# Fitting a helical minibinder to the strands and loops of an acetyltransferase

A protein surface that mixes greasy side chains with charged ones poses an awkward problem. A binder has to cover the hydrocarbon without burying a charge that has no partner. Such a site, built from strands and loops, lies on our target, an N-acetyltransferase domain-containing protein from Xanthomonadaceae.

Target sequence: MGLARVERMTRGMPESNAISEHRCTLPWSLRAATEDDRAFCWRLHEETMRAYVEATWGWDGPDQRMRFEAAFDPAVVRIVEVNGRAAGWLKVDASGVPVRLLSIAIAPCYQRSGLGTAVIGQVVREAAGWPVWLQVLKVNPARALYERLGFVLIDETPTHWELLRTRVG

Starting binder, 74 residues: PSEEEFLKLAEGIAEKFGKPMADDAKRLKKKLKSEEAEEIFRFMIKVFKHKPDEEAKATIEIFLEELREIAKRE

Co-folded model of the target and the binder:
Amino acid sequence: MGLARVERMTRGMPESNAISEHRCTLPWSLRAATEDDRAFCWRLHEETMRAYVEATWGWDGPDQRMRFEAAFDPAVVRIVEVNGRAAGWLKVDASGVPVRLLSIAIAPCYQRSGLGTAVIGQVVREAAGWPVWLQVLKVNPARALYERLGFVLIDETPTHWELLRTRVG
Amino acid sequence: PSEEEFLKLAEGIAEKFGKPMADDAKRLKKKLKSEEAEEIFRFMIKVFKHKPDEEAKATIEIFLEELREIAKRE
Repeated sequence: MGLARVERMTRGMPESNAISEHRCTLPWSLRAATEDDRAFCWRLHEETMRAYVEATWGWDGPDQRMRFEAAFDPAVVRIVEVNGRAAGWLKVDASGVPVRLLSIAIAPCYQRSGLGTAVIGQVVREAAGWPVWLQVLKVNPARALYERLGFVLIDETPTHWELLRTRVG
Repeated sequence: PSEEEFLKLAEGIAEKFGKPMADDAKRLKKKLKSEEAEEIFRFMIKVFKHKPDEEAKATIEIFLEELREIAKRE
């Protein structure tokens, strides 16, 4: 089969990344998204990112929802589960280099549990030595967490920091 | 990237990492004109400008490998 085409976050969709540095001991797993996950992914995106998007561009809820749901493609989305319940989601494009972490959202009730760190760690392991790239809104404090996880600032846009994690050696 | 930005990258690579790597980058830049390849050249510039150390060298080698794979398809 052919390679999936890159769907870039720079098309205006904001980063979602409220995460924790604590090592995660929760029984978590990843599964492929299905169409049934569309509403959950939207609600979590709104819950975790609305304030940052508002501060950057303003937030038109119906328009934002319509665009998000129209662009939703379960083929490139995975659901983070804790005890069999949806607790987050992520979107990764590994069809080229660098591997692109396009979105990650972790439910607020898990944000101090190390779940986000564990999920990002899995993405890095799956990249198997390839660099991992992401963008984070400048108003989003998660940049500091990504830096502690080994991501470094390599560039910026008017609204985002661009971070890259590389493998030493 | 602009021609000036790429030439600065190539000069920097030659100085820090050696002429063979720089020559490879120049050959691929001349051959490849797609947006996919252009984006990889921009990543190489960003990585080099951040810190041209051994980690950057390894990362740029990964990008060059990907450019070679693109060249086989095009």

All structures and effects on binding here come from prediction, not from laboratory tests.

The starting binder meets the target with helices 3 and 4. From helix 3, its F43 rests against target P98, W133 and I154, while E39 and K46 form salt bridges. Helix 4 lies along the target's loops. Each step makes one or more substitutions in the running best and is compared with it.

## 1. What do E39K, I62V and F63M do together?

The combination is computed to be strongly unfavorable. On helix 3, E39 has a salt bridge to target R100 that the positive lysine cannot make. On helix 4, the shorter V62 keeps target W130 but loses P131, and M63 only grazes target V97 and P98, which the phenyl ring covered. Binder E55 also loosens against target T166. Any of these losses could matter, and the starting design stays.

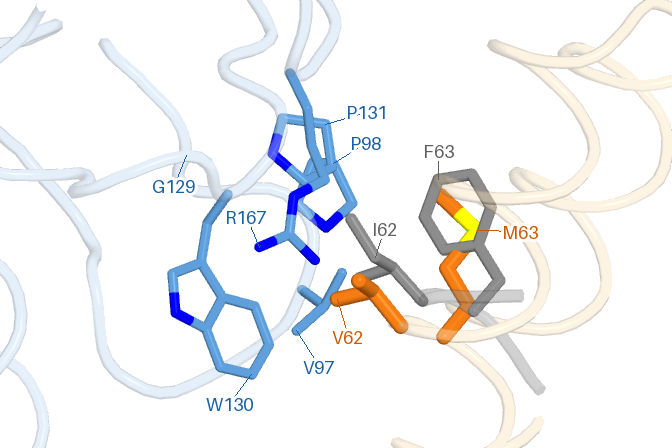
I62V and F63M near target V97, P98, W130 and P131, with old side chains in gray, new ones in orange and target residues in blue. Each close-up shows one of several predicted models, with close polar atoms joined by dashes; the text follows the consensus of the predictions, so the two can differ.

## 2. How does K46Y fare on helix 3?

The predicted effect is strongly negative. Lysine does two jobs here: its carbon chain lies against target I154, and its charged tip pairs with D155 and E162. Tyrosine touches target V152 and I154 but forms neither salt bridge. The binder repositions, losing H50's hydrogen bond to the target L153 backbone and its snug fit at target T166. This acidic patch appears to need a positive partner, so K46 stays.

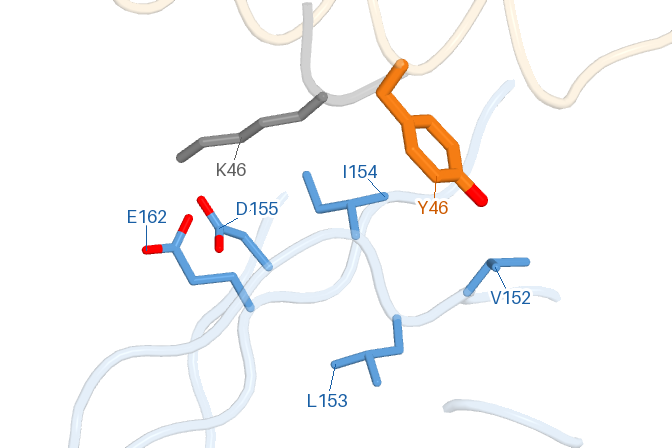
K46Y beside target V152, I154, D155 and E162.

## 3. What happens with E55S on helix 4?

The prediction is essentially unchanged. Glutamate both leans on target T166 and hydrogen-bonds to it. Serine keeps only the bond, while binder F63 gains contact with target P131. Neither length nor charge seems essential at 55, but with no gain, E55 remains.

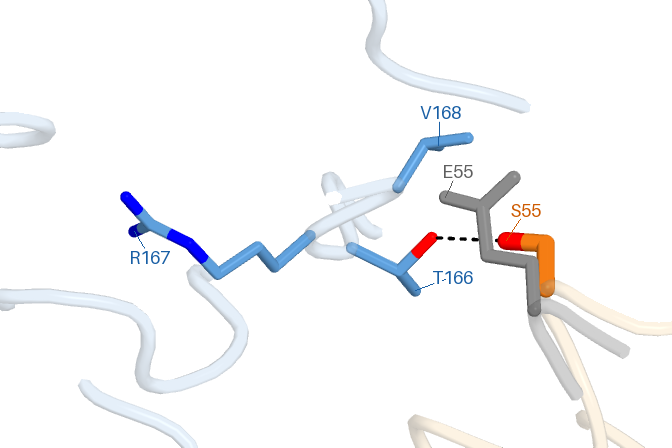
E55S with target T166, R167 and V168.

## 4. Does E36D on helix 3 matter?

It is computed to be neutral and is not kept. E36 merely brushes target R5, and the shorter aspartate has no lasting contact, so there is probably little to lose. Elsewhere, binder H50 moves its backbone hydrogen bond from target L153 to I154, and binder K51 finds the backbone of target L164.

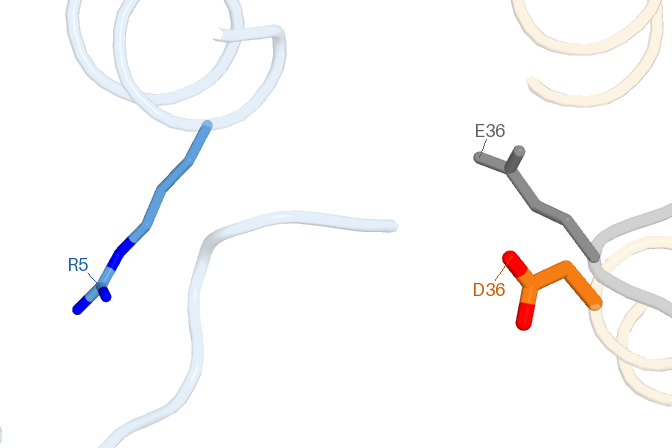
E36D near target R5.

## 5. What comes of I40A, F48H and E65A?

The predicted effect is negligible, and the running best stands. Alanine at 40 on helix 3 gives up a glancing touch on target V97. Positions 48 on helix 3 and 65 on helix 4 have no lasting target contact before or after, which likely explains the tolerance. The backbone hydrogen bonds rearrange as in step 4.

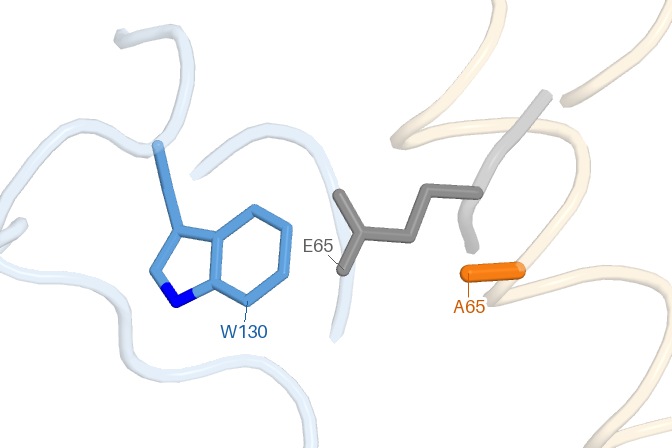
E65A near target W130.

## 6. How does arginine compare with lysine in K49R?

This substitution is computed to be favorable. K49, on helix 3, has no persistent partner, whereas arginine forms a salt bridge with target D155. The charge is the same, so the gain plausibly comes from arginine's longer reach and its broad guanidinium group, which suits a carboxylate. K49R joins the running best.

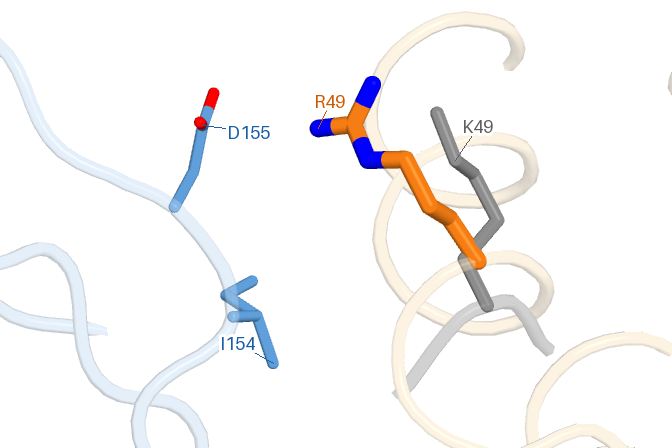
K49R with target I154 and D155.

## 7. What does H50T do on helix 3?

The prediction hardly moves. Threonine keeps histidine's contact with target I154 but drops the hydrogen bond to the L153 backbone. Binder K51 gains a bond to the target L164 backbone, and I62 slips off target W130. Either the changes offset each other or they matter little, and H50 stays.

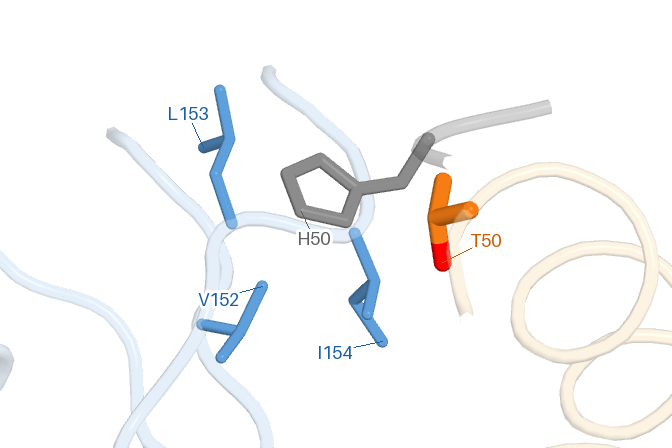
H50T beside target V152, L153 and I154.

## 8. What about H50T combined with K51F and E66R?

The predicted effect is strongly positive. In the loop between helices 3 and 4, K51 has no stable contact, but phenylalanine settles against target V152, I154, L164 and T166, a largely hydrophobic patch suited to a ring. T50 again touches target I154, and binder R49 gains a hydrogen bond to that residue's backbone.

On helix 4, R66 trades glutamate's salt bridge with target R5 for a hydrogen bond to the S95 backbone, and stays against V97. Since H50T alone is neutral, the gain probably involves 51 or 66. All three substitutions enter the running best.

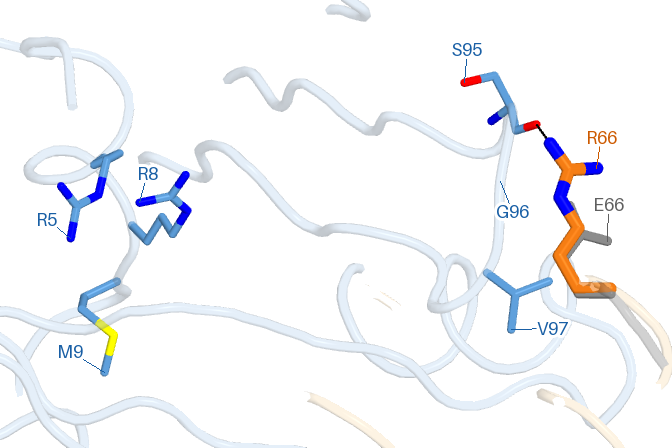
E66R with target R5, S95, G96 and V97.

## 9. How does helix 4 respond to E55Q, T59Y and R66M?

The trio is computed to be very unfavorable and is dropped. Q55 loses touch with target T166, hydrogen bond included, while the much larger Y59 lies against T166 as threonine did. M66 gives up the target S95 bond but contacts V97 and W130. Tyrosine may crowd position 55 away from its partner, although these effects cannot be separated.

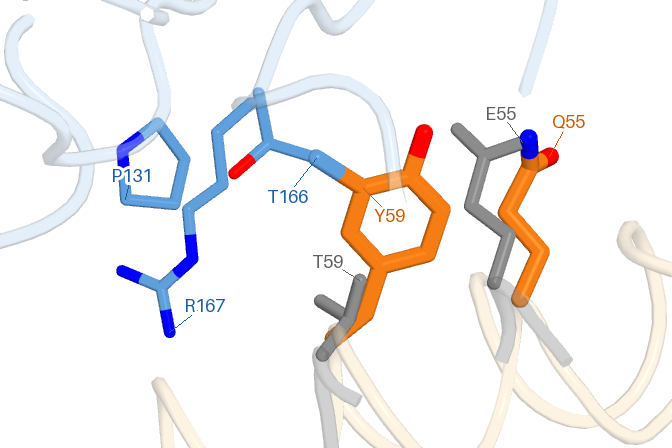
T59Y and E55Q near target P131, T166 and R167.

## 10. What does reverting with R66E do?

The computed outcome is about the same, and R66 stays. Glutamate loses the hydrogen bond to target S95 but still lies against V97, so neither that bond nor the charge seems to count for much. This variant differs from the one in step 7 only by K51F, which points to F51 as the main source of the predicted gain in step 8.

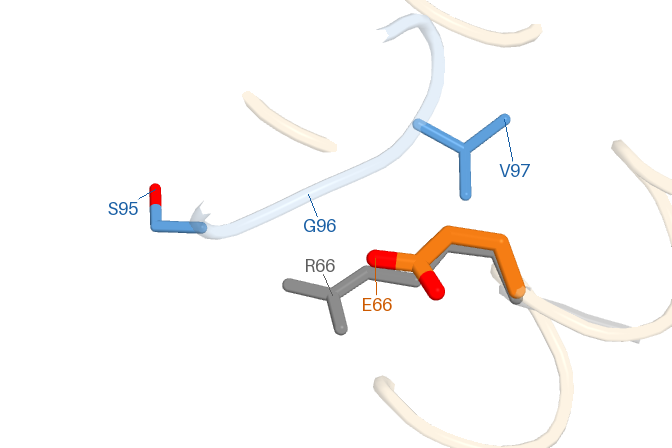
R66E with target S95, G96 and V97.

## 11. What follows from E55D, F63M and R66L on helix 4?

The predicted effect is sharply negative. D55 loses target T166 and only skims V168. M63 abandons the ring's seat on target V97, P98 and P131 for faint contact with P131 and L164. L66 trades the target S95 bond for contact with W130, keeping V97.

The binder sits differently, with R49 losing its backbone bond and I62 leaving target P131. F63M also features in step 1, making it a suspect, though never on its own. Nothing is kept.

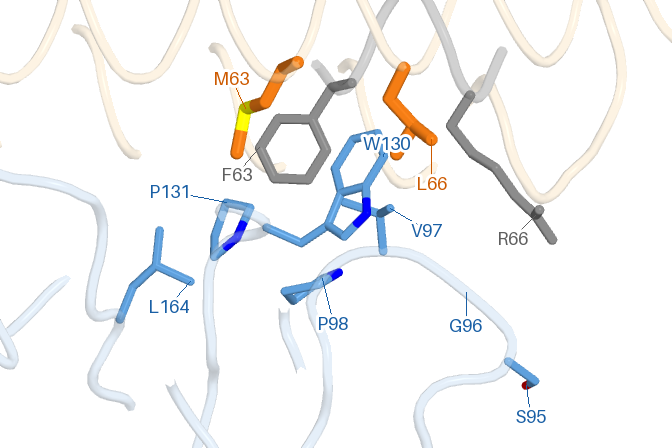
R66L and F63M among target S95, V97, P98, W130, P131 and L164.

## 12. What is the effect of T50F on helix 3?

It is computed to be unfavorable, so T50 stays. Phenylalanine touches target I154 just as threonine does, but its neighbors suffer. Binder K46 loses its salt bridge to target E162, and R49 loses both D155 and the I154 backbone. With histidine and threonine both tolerated, the likely trouble is a larger, wholly nonpolar ring disturbing this polar network.

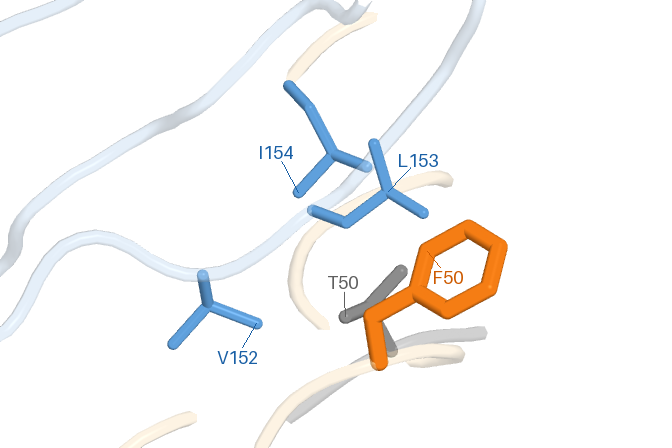
T50F beside target V152, L153 and I154.

## 13. Where do E39Q, K46R and F51S lead?

The predicted effect is negative, and the set is discarded. Uncharged Q39 loses the salt bridge to target R100, and little S51 leaves the hydrophobic patch around target V152 and L164. R46 preserves lysine's contacts, including both salt bridges, so it looks the least likely cause. Binder R49 also loses its backbone bond, and T59 replaces E55 as the hydrogen-bond partner of target T166.

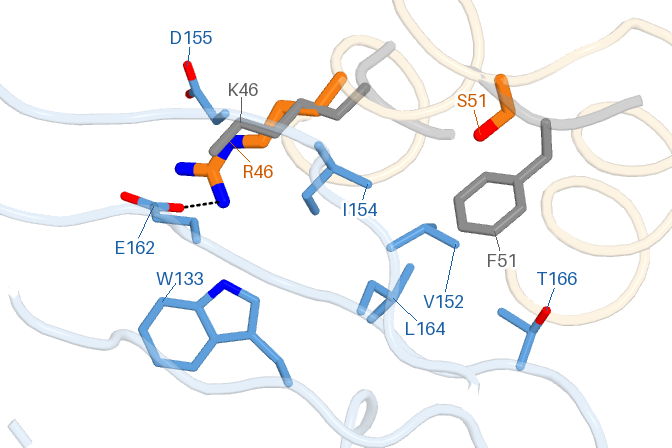
K46R and F51S with target V152, I154, D155, E162, L164 and T166.

## 14. Do K8R, K31I and I40L make a difference?

They are computed to make no real difference and are not adopted. Binder positions 8 and 31, on helices 1 and 2, have no lasting target contact either way. On helix 3, L40 meets target V97 more fully than isoleucine does, but an extra contact evidently need not improve the prediction.

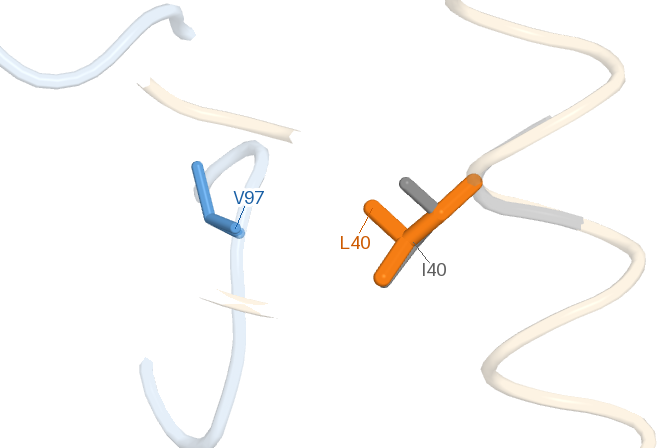
I40L next to target V97.

## 15. How do K46P, F51Y and F63W play out?

Together they are computed to be highly unfavorable. P46 keeps target I154 but loses the salt bridges to D155 and E162, and proline tends to distort a helix. In the loop, Y51 hydrogen-bonds to the target L164 backbone but leaves I154. On helix 4, W63 trades target P98 for L164.

Binder R49 loses its polar contacts, as does E55. Step 2 makes position 46 a plausible culprit, but the rings may contribute. The running best is unchanged.

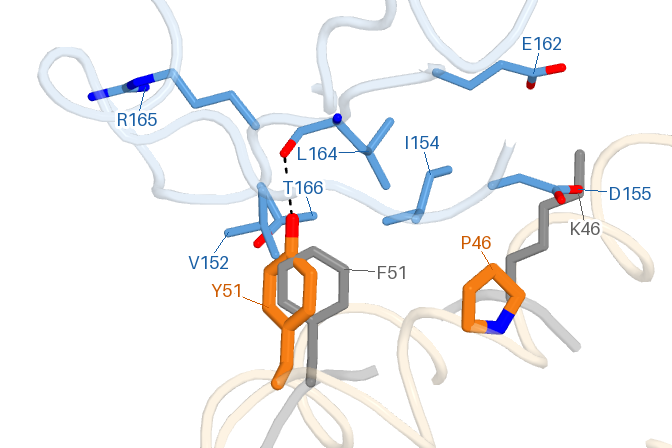
F51Y and K46P with target V152, I154, D155, E162, L164 and T166.

## 16. What does one added hydroxyl do in F63Y?

The predicted effect is large and negative. On helix 4, tyrosine still covers target V97 and P98 but loses P131, and binder R49 loses its bond to the target I154 backbone. These modest changes do not fully explain so large a drop. Perhaps the hydroxyl finds neither room nor a partner among nonpolar residues. F63 stays.

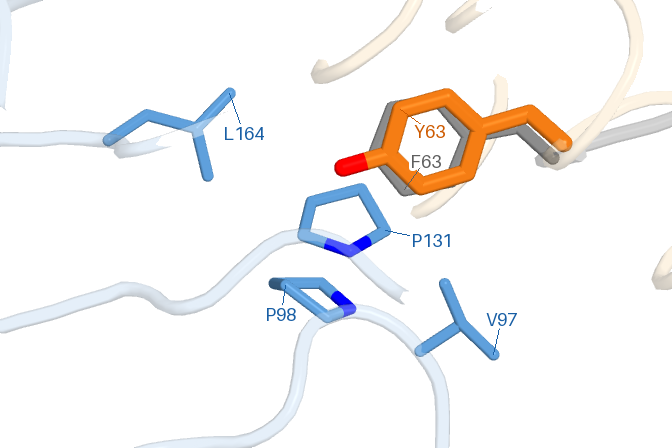
F63Y with target V97, P98, P131 and L164.

## 17. How does R66Q fare on helix 4?

The prediction stays level, and arginine is retained. Glutamine drops the target S95 hydrogen bond and keeps V97, which binder I62 now touches too. Positive, negative and neutral side chains all serve at 66, perhaps because each offers V97 a stretch of carbon chain.

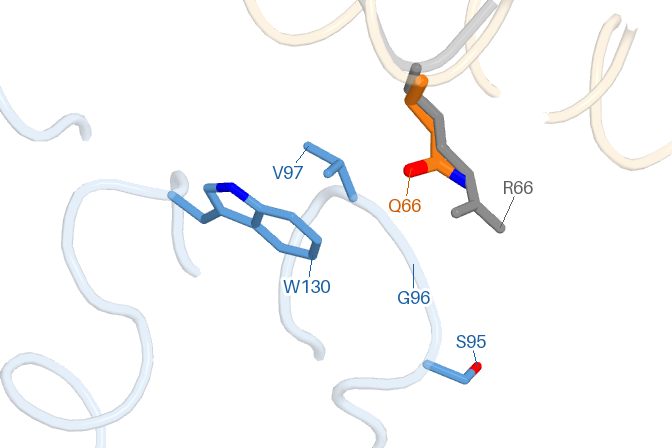
R66Q with target S95, V97 and W130.

## 18. What results from E39D, F51L and F63Q?

The outcome is computed to be strongly unfavorable, and the binder can no longer be placed reliably, so its new contacts are unknown. The substitutions shorten the helix 3 acid that pairs with target R100, remove the loop's ring and put a polar amide at the hydrophobic position 63. Their shares of the loss cannot be told apart, and none is kept.

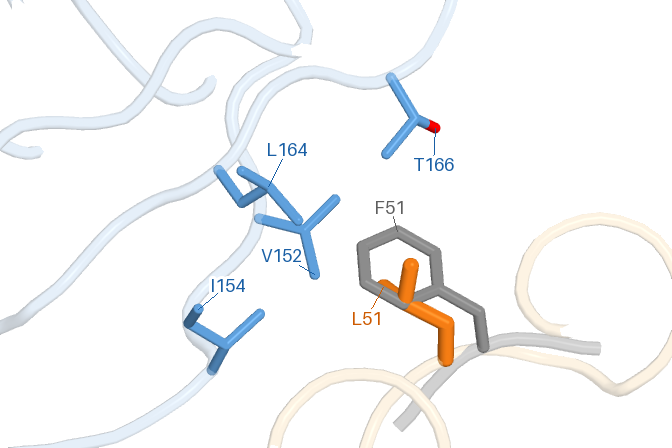
F51L with target V152, I154, L164 and T166.

## What this target wants from a binder

The overall best is the design from step 8, carrying K49R, H50T, K51F and E66R. It is predicted to be far better than the start, with a confidently modelled interface.

Final binder: PSEEEFLKLAEGIAEKFGKPMADDAKRLKKKLKSEEAEEIFRFMIKVFRTFPDEEAKATIEIFLERLREIAKRE

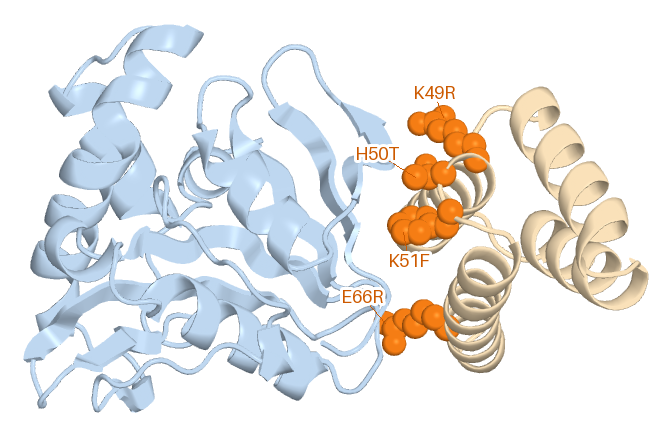
The final complex, with the target in pale blue, the binder in pale orange and side chains that differ from the start as orange spheres.

The predictions favor phenylalanines on the hydrophobic patches: binder F51 over target V152, I154, L164 and T166, and F63 over target V97, P98 and P131. Binder F43 covers target P98, W133 and I154, though it is never varied, and I62 adds contact with target W130 and P131.

Around these, the predictions favor complementary charges, with K46 facing target D155 and E162, and R49 reaching target D155. Binder E39 pairs with target R100, but is only ever changed alongside other positions. A modest polar residue suits 50, and either glutamate or serine at 55 can hydrogen-bond to target T166, which T59 also touches. Positions 40 and 66 are forgiving.

The predictions argue against losing the positive charge at 46, putting phenylalanine at 50, or replacing F63, even with something as close as tyrosine.